# An antibody Fv against a Brevibacillus helix-turn-helix protein

The target was a sigma factor-like helix-turn-helix DNA-binding protein from Brevibacillus porteri, possibly just one domain of it. The site consisted mainly of two helical stretches and the loop residues beside them.

Target sequence: QNQMSSVDAKLHVEEMLNSLPAKARFIIEQVVIHGVPEEIVAQHLGISQQGVNKYKRKYLGLLRKN

Starting antibody Fv: VH: QVQLQESGPGLVKPSETLSLTCTVSGGSISSPRSFWGWIRQPPGKGLEWIGSIAYGGSTFYNPSLKSRVTISVDTSKNQFSLKMNSMTAADTAVYYCARLGWTLVEKEGKKQVIVIDYWGQGTLVTVSS VL: QSALTQPPSVSGAPGQRVAISCTGSSANIGAGNYVHWYQQLPRTAPKLLIYGNSNRASGVPDRFSGSQSGTSASLVITGLQPEDEADYFCQSGDGEDYPYVFGTGTKVTVL

Predicted complex (target, then binder):
């Protein structure tokens, strides 16, 4: 079946995040999972908002293939 | 109103590891609307950001310190912690825990800025043999 | 990381105006990075005073104002009061992976 328990789904997300480089993990976790504005994450990481978006697109693409 | 309080030893020997804990009250460390950080100030000197942690466990560290620094969170105790390895006399400082919140810049309406809006009282850590 | 330079000290009599500069570069303040200001009273933690160049934090008197122009920012205190005697720090990102760079600090003395 396609269902996962909430515990199993949480463990799967954590495994995916742990596979990412640190900056990419921060971006995916905060922007995608928690909905933090890209401009806030950019300010926190010291990079441009366009850079945050580029990281997001790259690593979401990779996670979807896996 | 959010309050932060540092705890840990005030004296650390050279080459040992500093371990500090920040207890948060009046708010939840599990909130996705803020990050939590550590900042230090050598006596009579300026401020240096050490690093931060967000809900979910992601961290970002000062690149000059990142090889020695680990920040972690314990959501069940509403606490976050700092470990800093290989302490030297140059690390003697008052250590602050802090909340990194974000707010709107009024003139723009759409733009937000991240600020350090709540600080702990600070704890002096002396590195001495 | 790029430094933010402030004068080490400024002084004024009660009621006077003092200004504190925060000098950055084209890579930080000049690239549009916001400047924030913190007040640190003796033996206390810093407190947010001004954010986003010119916005006062809650409870901050309107005699405190901030501005930004070019590669520099300025904190102005009008009507200087004895309780304003403190250290003042600007803060911005340096545009190169150091998002929380503090200025060198300015001690304001009330004469």
């Amino acid at each position: 079946q396609n269902q996962m328990s909430s515990v199993d789904a949480k463990l799967h997300v954590e495994e995916m995040l742990n596979s990412l480089p640190a900056k990419a993990r921060f971006i995916i976790e905060q922007v995608v999972i928690h909905g933090v504005p890209e401009e806030i994450v950019a300010q926190h990481l010291g990079i441009s908002q366009q850079g945050v978006n580029k990281y997001k697109r790259k690593y979401l693409g990779l996670l979807r293939k896996n | 109103q959010v309050q932060l309080q540092e705890s840990g030893p005030g004296l650390v020997k050279p080459s040992e590891t500093l371990s500090l804990t920040c207890t948060v009250s009046g708010g939840s460390i599990s909130s996705p609307r803020s990050f939590w950080g550590w900042i230090r100030q050598p006596p009579g000197k300026g401020l240096e950001w050490i690093g931060s942690i967000a809900y979910g466990g992601s961290t970002f560290y000062n690149p000059s310190l990142k090889s020695r620094v680990t920040i972690s969170v314990d959501t069940s105790k509403n606490q976050f912690s700092l470990k800093m390895n290989s302490m030297t006399a140059a690390d003697t400082a008052v250590y602050y825990c802090a909340r990194l919140g974000w707010t709107l810049v009024e003139k723009e309406g759409k733009k937000q800025v991240i600020v350090i809006d709540y600080w702990g009282q600070g704890t002096l850590v002396t590195v001495s043999s | 990381q790029s430094a933010l330079t402030q004068p080490p000290s400024v002084s004024g009599a009660p009621g006077q105006r003092v200004a504190i500069s925060c000098t950055g570069s084209s890579a930080n303040i000049g690239a549009g990075n916001y400047v924030h200001w913190y007040q640190q009273l003796p033996r206390t933690a810093p407190k947010l005073l001004i954010y986003g160049n010119s916005n006062r934090a809650s409870g901050v008197p309107d005699r405190f104002s901030g501005s930004q122009s070019g590669t520099s920012a300025s904190l102005v205190i009008t009507g200087l009061q004895p309780e304003d005697e403190a250290d003042y720090f600007c803060q911005s990102g340096d545009g190169e992976d150091y998002p929380y760079v503090f200025g060198t600090g300015t001690k304001v003395t009330v004469l």

All structures and binding effects here were computed, so however believable they look, none was measured. Numbering runs sequentially along each chain, without an antibody scheme. Binder residues are always marked heavy or light, and all others belong to the target.

In the starting model, heavy CDR-H2 lay against target R25, F26, E29 and Q30, while CDR-H3 covered V36, E39, I40 and Q43. Both chains met at target H44, and light D97 formed a salt bridge with K23. Each round applied one or two swaps to the working design, meaning the best one so far, and was judged against it.

## The CDR-H2 edge and the CDR-H3 flank

Round 1 tried heavy G56N, and predicted affinity decreased sharply. The glycine had only grazed target R25, E29 and H34, and the variant could not be placed reliably. Glycine permits tight approaches and backbone angles that other residues find harder, so the loop may have needed either property here.

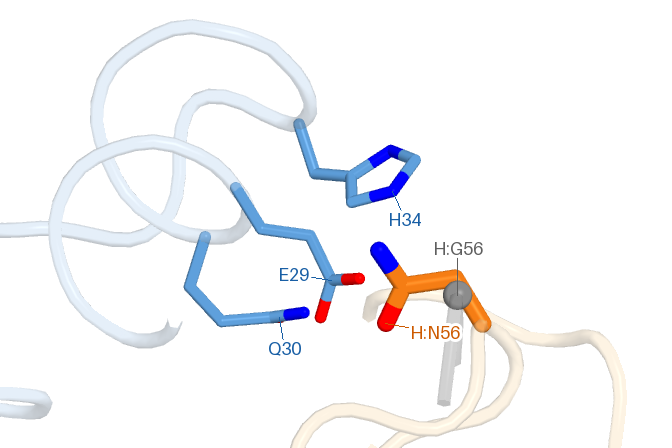
Heavy G56N laid onto the earlier pose near target E29, Q30 and H34, with the old side chain gray, the new one orange and target residues blue. These views use one predicted model apiece and draw its polar contacts as dashes; the discussion ignores those that don't recur across predictions.

Round 2, heavy Q112L, left predicted affinity essentially unchanged. Leucine kept the backbone hydrogen bonds to target E39 and Q43 and the packing on I40, and added packing against P37 and E39. The glutamine amide seemed dispensable, but the extra nonpolar contact brought no clear benefit, so glutamine stayed.

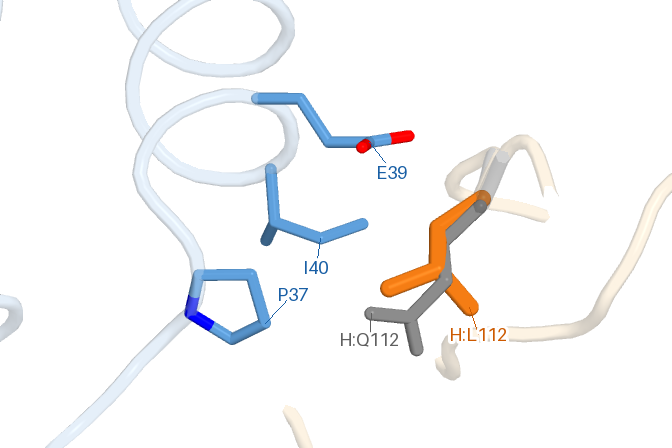
Heavy Q112L beside target P37, E39 and I40.

Round 3 paired heavy S58D with light Y100K and gave a large predicted loss. Heavy S58 had hydrogen-bonded to target R25 and E29 and touched F26, while light Y100 had both leaned on H44 and hydrogen-bonded to it. No dependable pose emerged. An acid near E29 and a missing ring at H44 were both plausible causes, which this round could not separate.

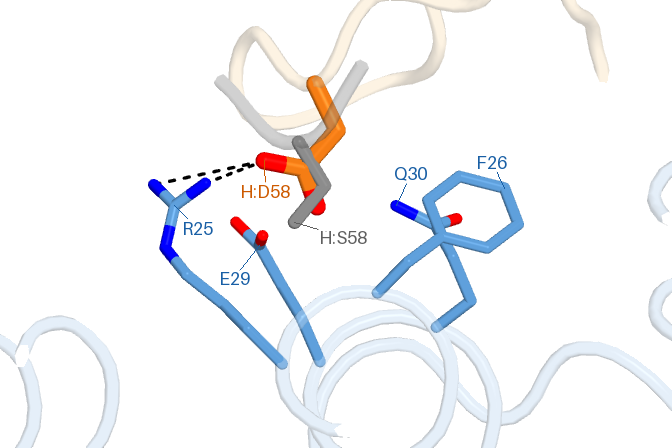
Heavy S58D among target R25, F26, E29 and Q30.

In round 4, heavy V113W produced a predicted gain. Like the valine, the tryptophan only brushed target I40 and Q43, so its own contacts did not explain the result. Elsewhere, light E96 gained a salt bridge to K23 and contact with I47, light P99 reached L45, and heavy F35 lost contact with I40. The larger residue may have altered how the loops sat together. Heavy W113 entered the working design.

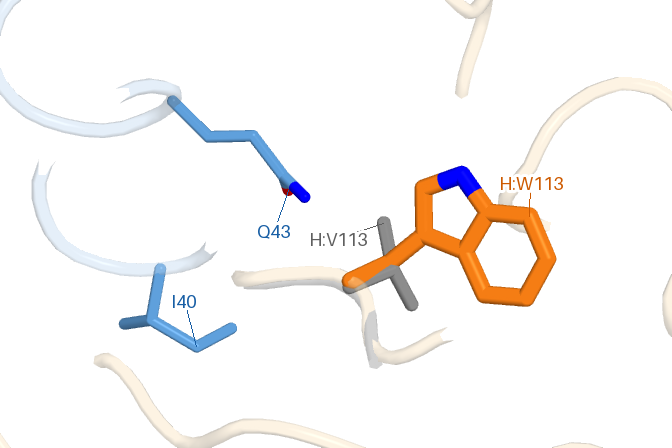
Heavy V113W near target I40 and Q43.

With heavy Q112V in round 5, the antibody was predicted to bind about as well as before. Valine packed against target E39 and I40 and kept the backbone hydrogen bond to Q43. The one to E39 disappeared, as did a salt bridge between heavy K111 and E39, suggesting that polar contacts to this glutamate mattered little. The swap was not kept.

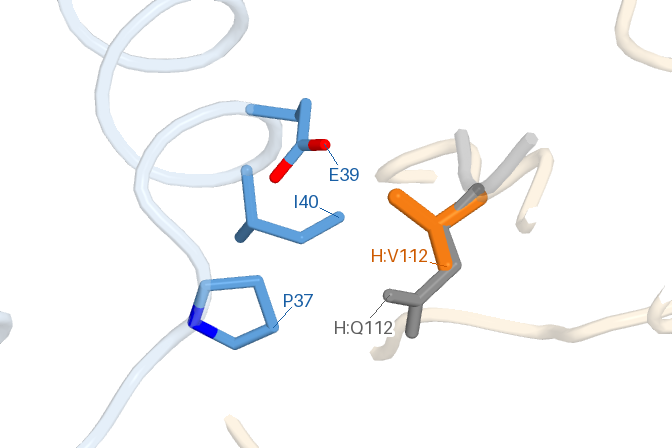
Heavy Q112V alongside target P37, E39 and I40.

## CDR-H2 along the target's F26 helix

Round 6 introduced heavy F60L, which was predicted to bind worse. Phenylalanine had spanned target F26, H44 and L45, linking the two helical stretches, whereas leucine reached only A22 and F26. The binder shifted: heavy S52 lost its hydrogen bond to H44, and Q30 traded its contacts with heavy F35 and heavy A54 for new ones with heavy S58. Hydrophobicity alone apparently could not replace the reach of the ring, and phenylalanine stayed.

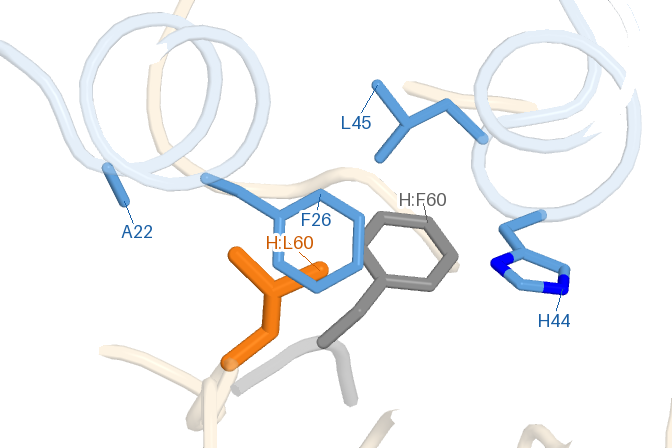
Heavy F60L with target A22, F26, H44 and L45.

Round 7 combined heavy A54F and heavy S58F, for a steep predicted loss. Both small residues had sat against target F26, with the alanine also touching Q30 and the serine bonding to R25 and E29. The variant had no trustworthy pose. Two new rings probably crowded this close approach, though neither could be blamed individually.

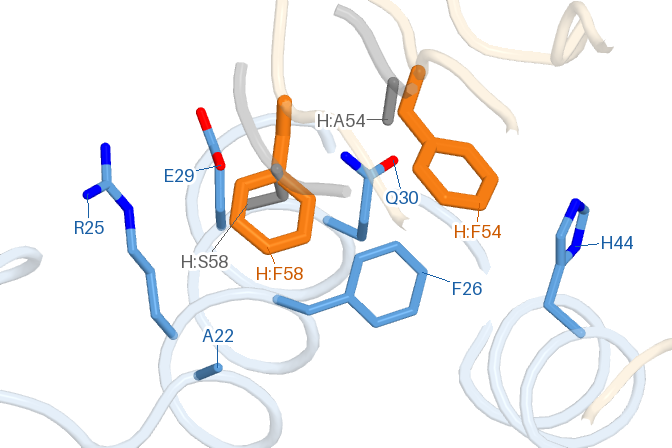
Heavy A54F and heavy S58F around target R25, F26, E29 and Q30.

Heavy S58F returned with heavy Q112V in round 8, and predicted affinity decreased greatly. The model could not settle on a placement. Since the valine swap alone had been neutral on this same working design, phenylalanine was the likely cause. It removed the hydroxyl that served target R25 and E29 and added considerable bulk beside F26.

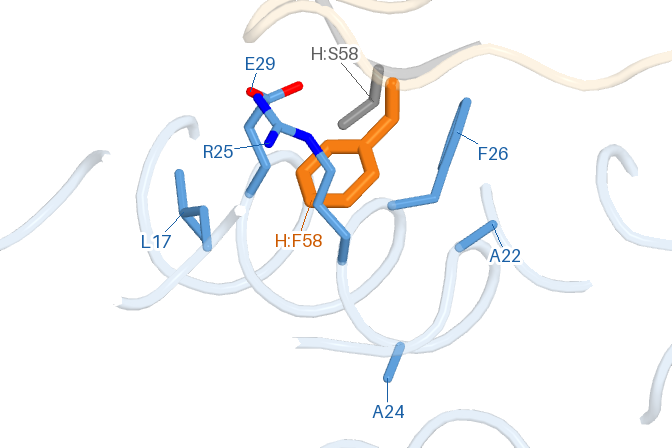
Heavy S58F laid onto the earlier pose near target A22, R25, F26 and E29.

Round 9 made heavy A54G and light G95D, a pair predicted to bind far worse. The first removed a methyl group resting on target F26 and Q30, and the second put a charge where glycine had skimmed G46. Either could also have changed its loop's flexibility. Without a reliable pose the cause remained open, and both were discarded.

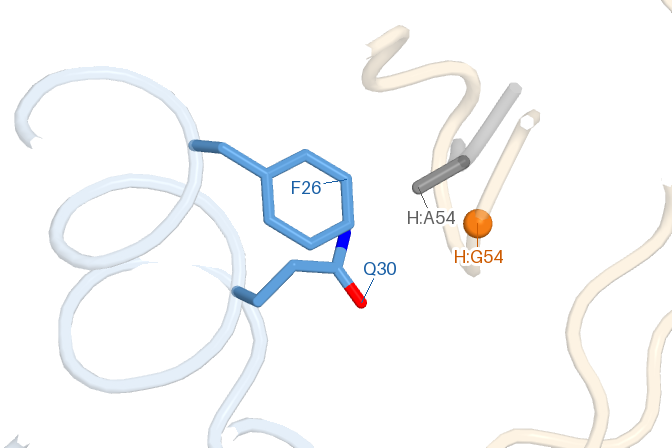
Heavy A54G next to target F26 and Q30.

Heavy Y55D, in round 10, made no appreciable difference to predicted affinity. Tyrosine's packing on target H34 vanished, but the backbone hydrogen bond to Q30 survived and another formed to H34. This position seemed to work largely through backbone contacts, which would explain why such different side chains fared alike. The working design retained tyrosine.

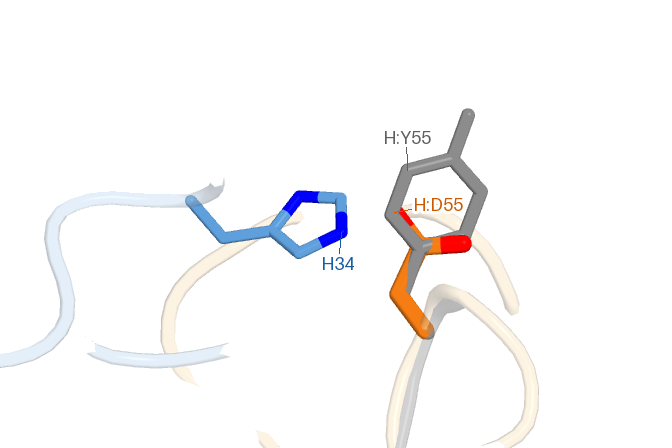
Heavy Y55D beside target H34.

## Target H44 and the surrounding surface

Round 11 brought heavy L100Y together with heavy K111Y, and predicted affinity increased. Heavy L100 had scarcely reached target H44, whereas the tyrosine packed against it. Heavy Y111 gave up the lysine's salt bridge to E39 and found no consistent target partner. Meanwhile, heavy Q112 gained contact with P37 and lost its backbone bond to E39, and heavy F60 moved off H44.

A new aromatic neighbour for the histidine was an appealing explanation, but neither swap was tested alone. Both were carried forward, so the working design now had a heavy Y100 as well as a light Y100.

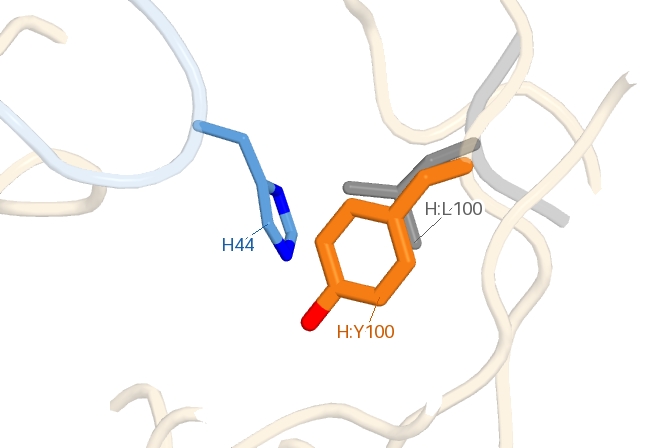
Heavy L100Y at target H44.

Round 12 tested heavy S58K and returned a large predicted loss. Lysine might look like a natural partner for target E29, but the serine had also bonded to positively charged R25. No convincing pose was found. A long cationic side chain probably fitted poorly in a tight spot with both charges nearby.

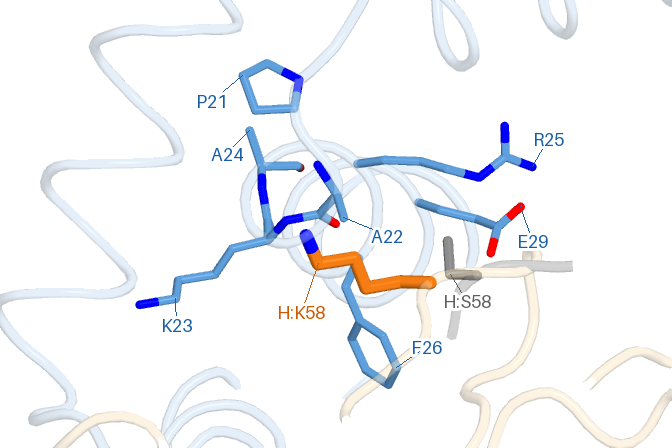
Heavy S58K laid onto the earlier pose near target K23, R25, F26 and E29.

After heavy S52G in round 13, the design was predicted to bind much worse. The swap deleted the hydroxyl that hydrogen-bonded to target H44, and the binder's placement became uncertain. That small contact may have helped position the histidine, although glycine could also have loosened CDR-H2.

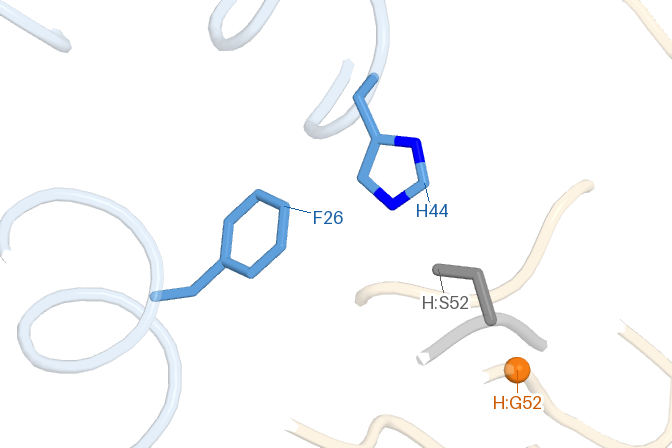
Heavy S52G near target F26 and H44.

Round 14 joined heavy F60L to heavy W102F, and predicted affinity decreased substantially. Leucine held target F26 but lost L45, while the new phenylalanine failed to maintain the tryptophan's contacts with V36 and I40. As in round 6, the binder moved and heavy S52 lost its bond to H44. New hydrogen bonds from heavy S58 to Q30 and from heavy W113 to Q43 did not compensate.

The loss exceeded that for heavy F60L alone, hinting that the large indole mattered, although the working design had changed in between.

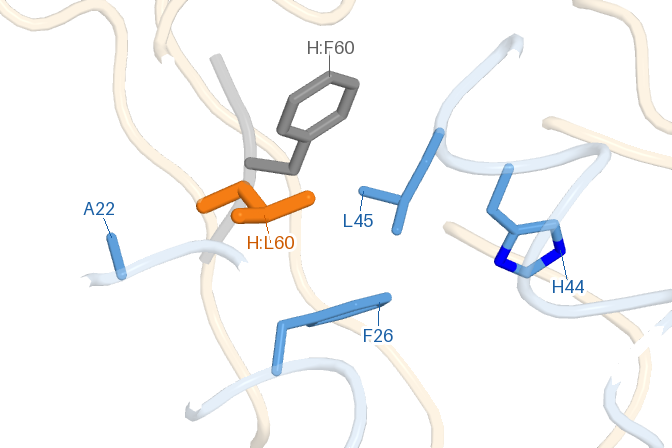
Heavy F60L among target A22, F26, H44 and L45.

## Close contacts in CDR-H2 and CDR-L3

Round 15 took heavy S58D alone and gave a predicted loss. Aspartate formed a salt bridge with target R25 and a hydrogen bond to Q30, and still touched F26. However, it pressed a negative charge against E29, formerly the serine's hydrogen-bond partner. Backbone bonds from heavy G56 to R25 and from light D97 to G46 also disappeared, along with heavy F35's contact with Q30. The repulsion and rearrangement probably outweighed the salt bridge, while aspartate's smaller size may explain why it cost less than lysine.

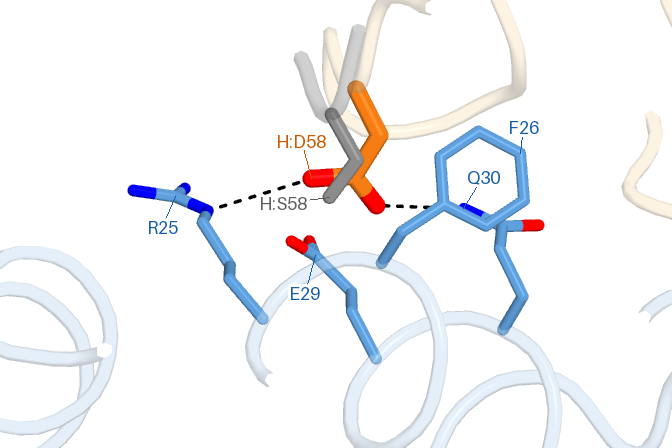
Heavy S58D facing target R25, F26, E29 and Q30.

Heavy A54F plus heavy Q112V, in round 16, was predicted to bind far worse. Alanine had fitted against target F26 and Q30, and glutamine had contacted P37, I40 and Q43, but the variant yielded no credible pose for comparison. Given the earlier tolerance of the valine swap, crowding by the phenylalanine was the likelier cause.

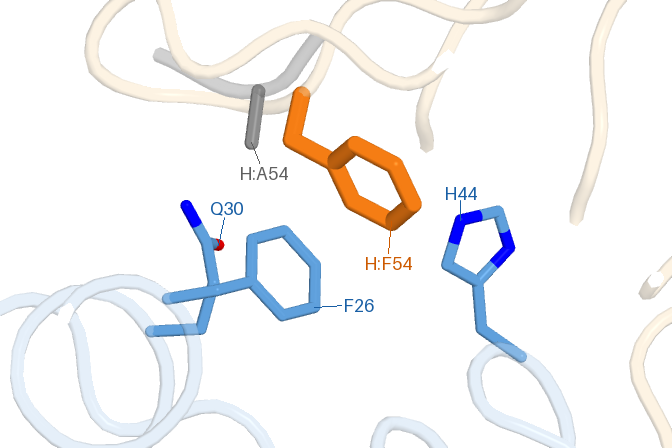
Heavy A54F with target F26, Q30 and H44.

In round 17, heavy S52I and heavy T59V led to a large predicted loss. Each replaced a hydroxyl-bearing residue with a nonpolar one, and the complex could not be modelled with confidence. The serine had bonded to target H44, whereas the threonine had hardly touched F26. Together with round 13, that pointed toward the serine swap without isolating it.

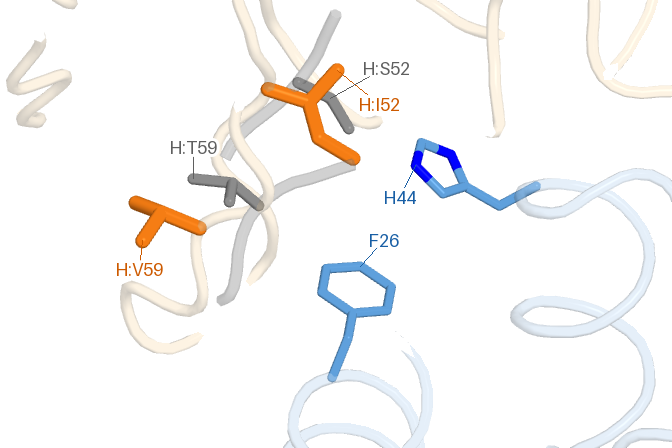
Heavy S52I and heavy T59V near target F26 and H44.

Round 18 made light Y100K alone, and predicted affinity decreased sharply. Tyrosine had offered target H44 both a ring surface and a hydrogen bond, a combination that flexible, charged lysine was unlikely to reproduce. No reliable pose remained. This swap might therefore have been enough to account for the large loss in round 3.

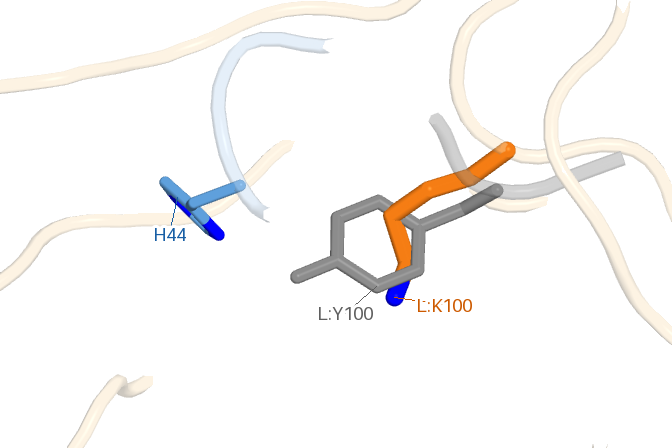
Light Y100K laid onto the earlier pose beside target H44.

## The interface as a whole

The best design came from round 11 and carried heavy V113W, heavy L100Y and heavy K111Y, all in CDR-H3. It was predicted to bind far better than the starting Fv, with moderate confidence in the modelled interface.

Final design: VH: QVQLQESGPGLVKPSETLSLTCTVSGGSISSPRSFWGWIRQPPGKGLEWIGSIAYGGSTFYNPSLKSRVTISVDTSKNQFSLKMNSMTAADTAVYYCARYGWTLVEKEGKYQWIVIDYWGQGTLVTVSS VL: QSALTQPPSVSGAPGQRVAISCTGSSANIGAGNYVHWYQQLPRTAPKLLIYGNSNRASGVPDRFSGSQSGTSASLVITGLQPEDEADYFCQSGDGEDYPYVFGTGTKVTVL

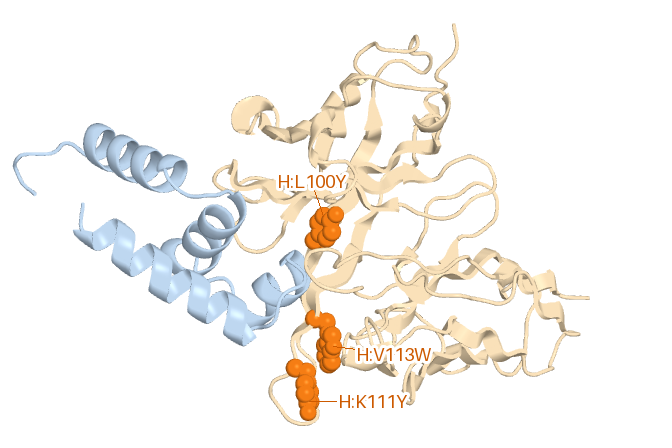
The final complex, with the target pale blue, the binder pale orange and the side chains changed from the start shown as orange spheres.

The predictions favored surrounding target H44 with packing surfaces and neutral hydrogen-bond partners. Heavy F35, heavy Y100, heavy I114, light P99 and light Y100 supplied the packing, while heavy S52 and light Y100 supplied the hydroxyls. They also favored an aromatic heavy F60 across F26 and L45 and, less certainly, a large heavy W102 over V36 and I40.

Along target R25, F26, E29 and Q30, the preference was for small residues: heavy G56, probably heavy A54, and a neutral, polar heavy S58 able to bond to both charges. Heavy Y55 and heavy Q112, which made backbone hydrogen bonds, tolerated the replacements tried singly, and a salt bridge to E39 appeared optional.

The predicted gains came from adding aromatics to CDR-H3, even though not all of them packed on the target. The changes to avoid, according to these models, were adding bulk or charge at the small CDR-H2 positions, shrinking the rings over the hydrophobic patches, and removing either hydroxyl from around H44.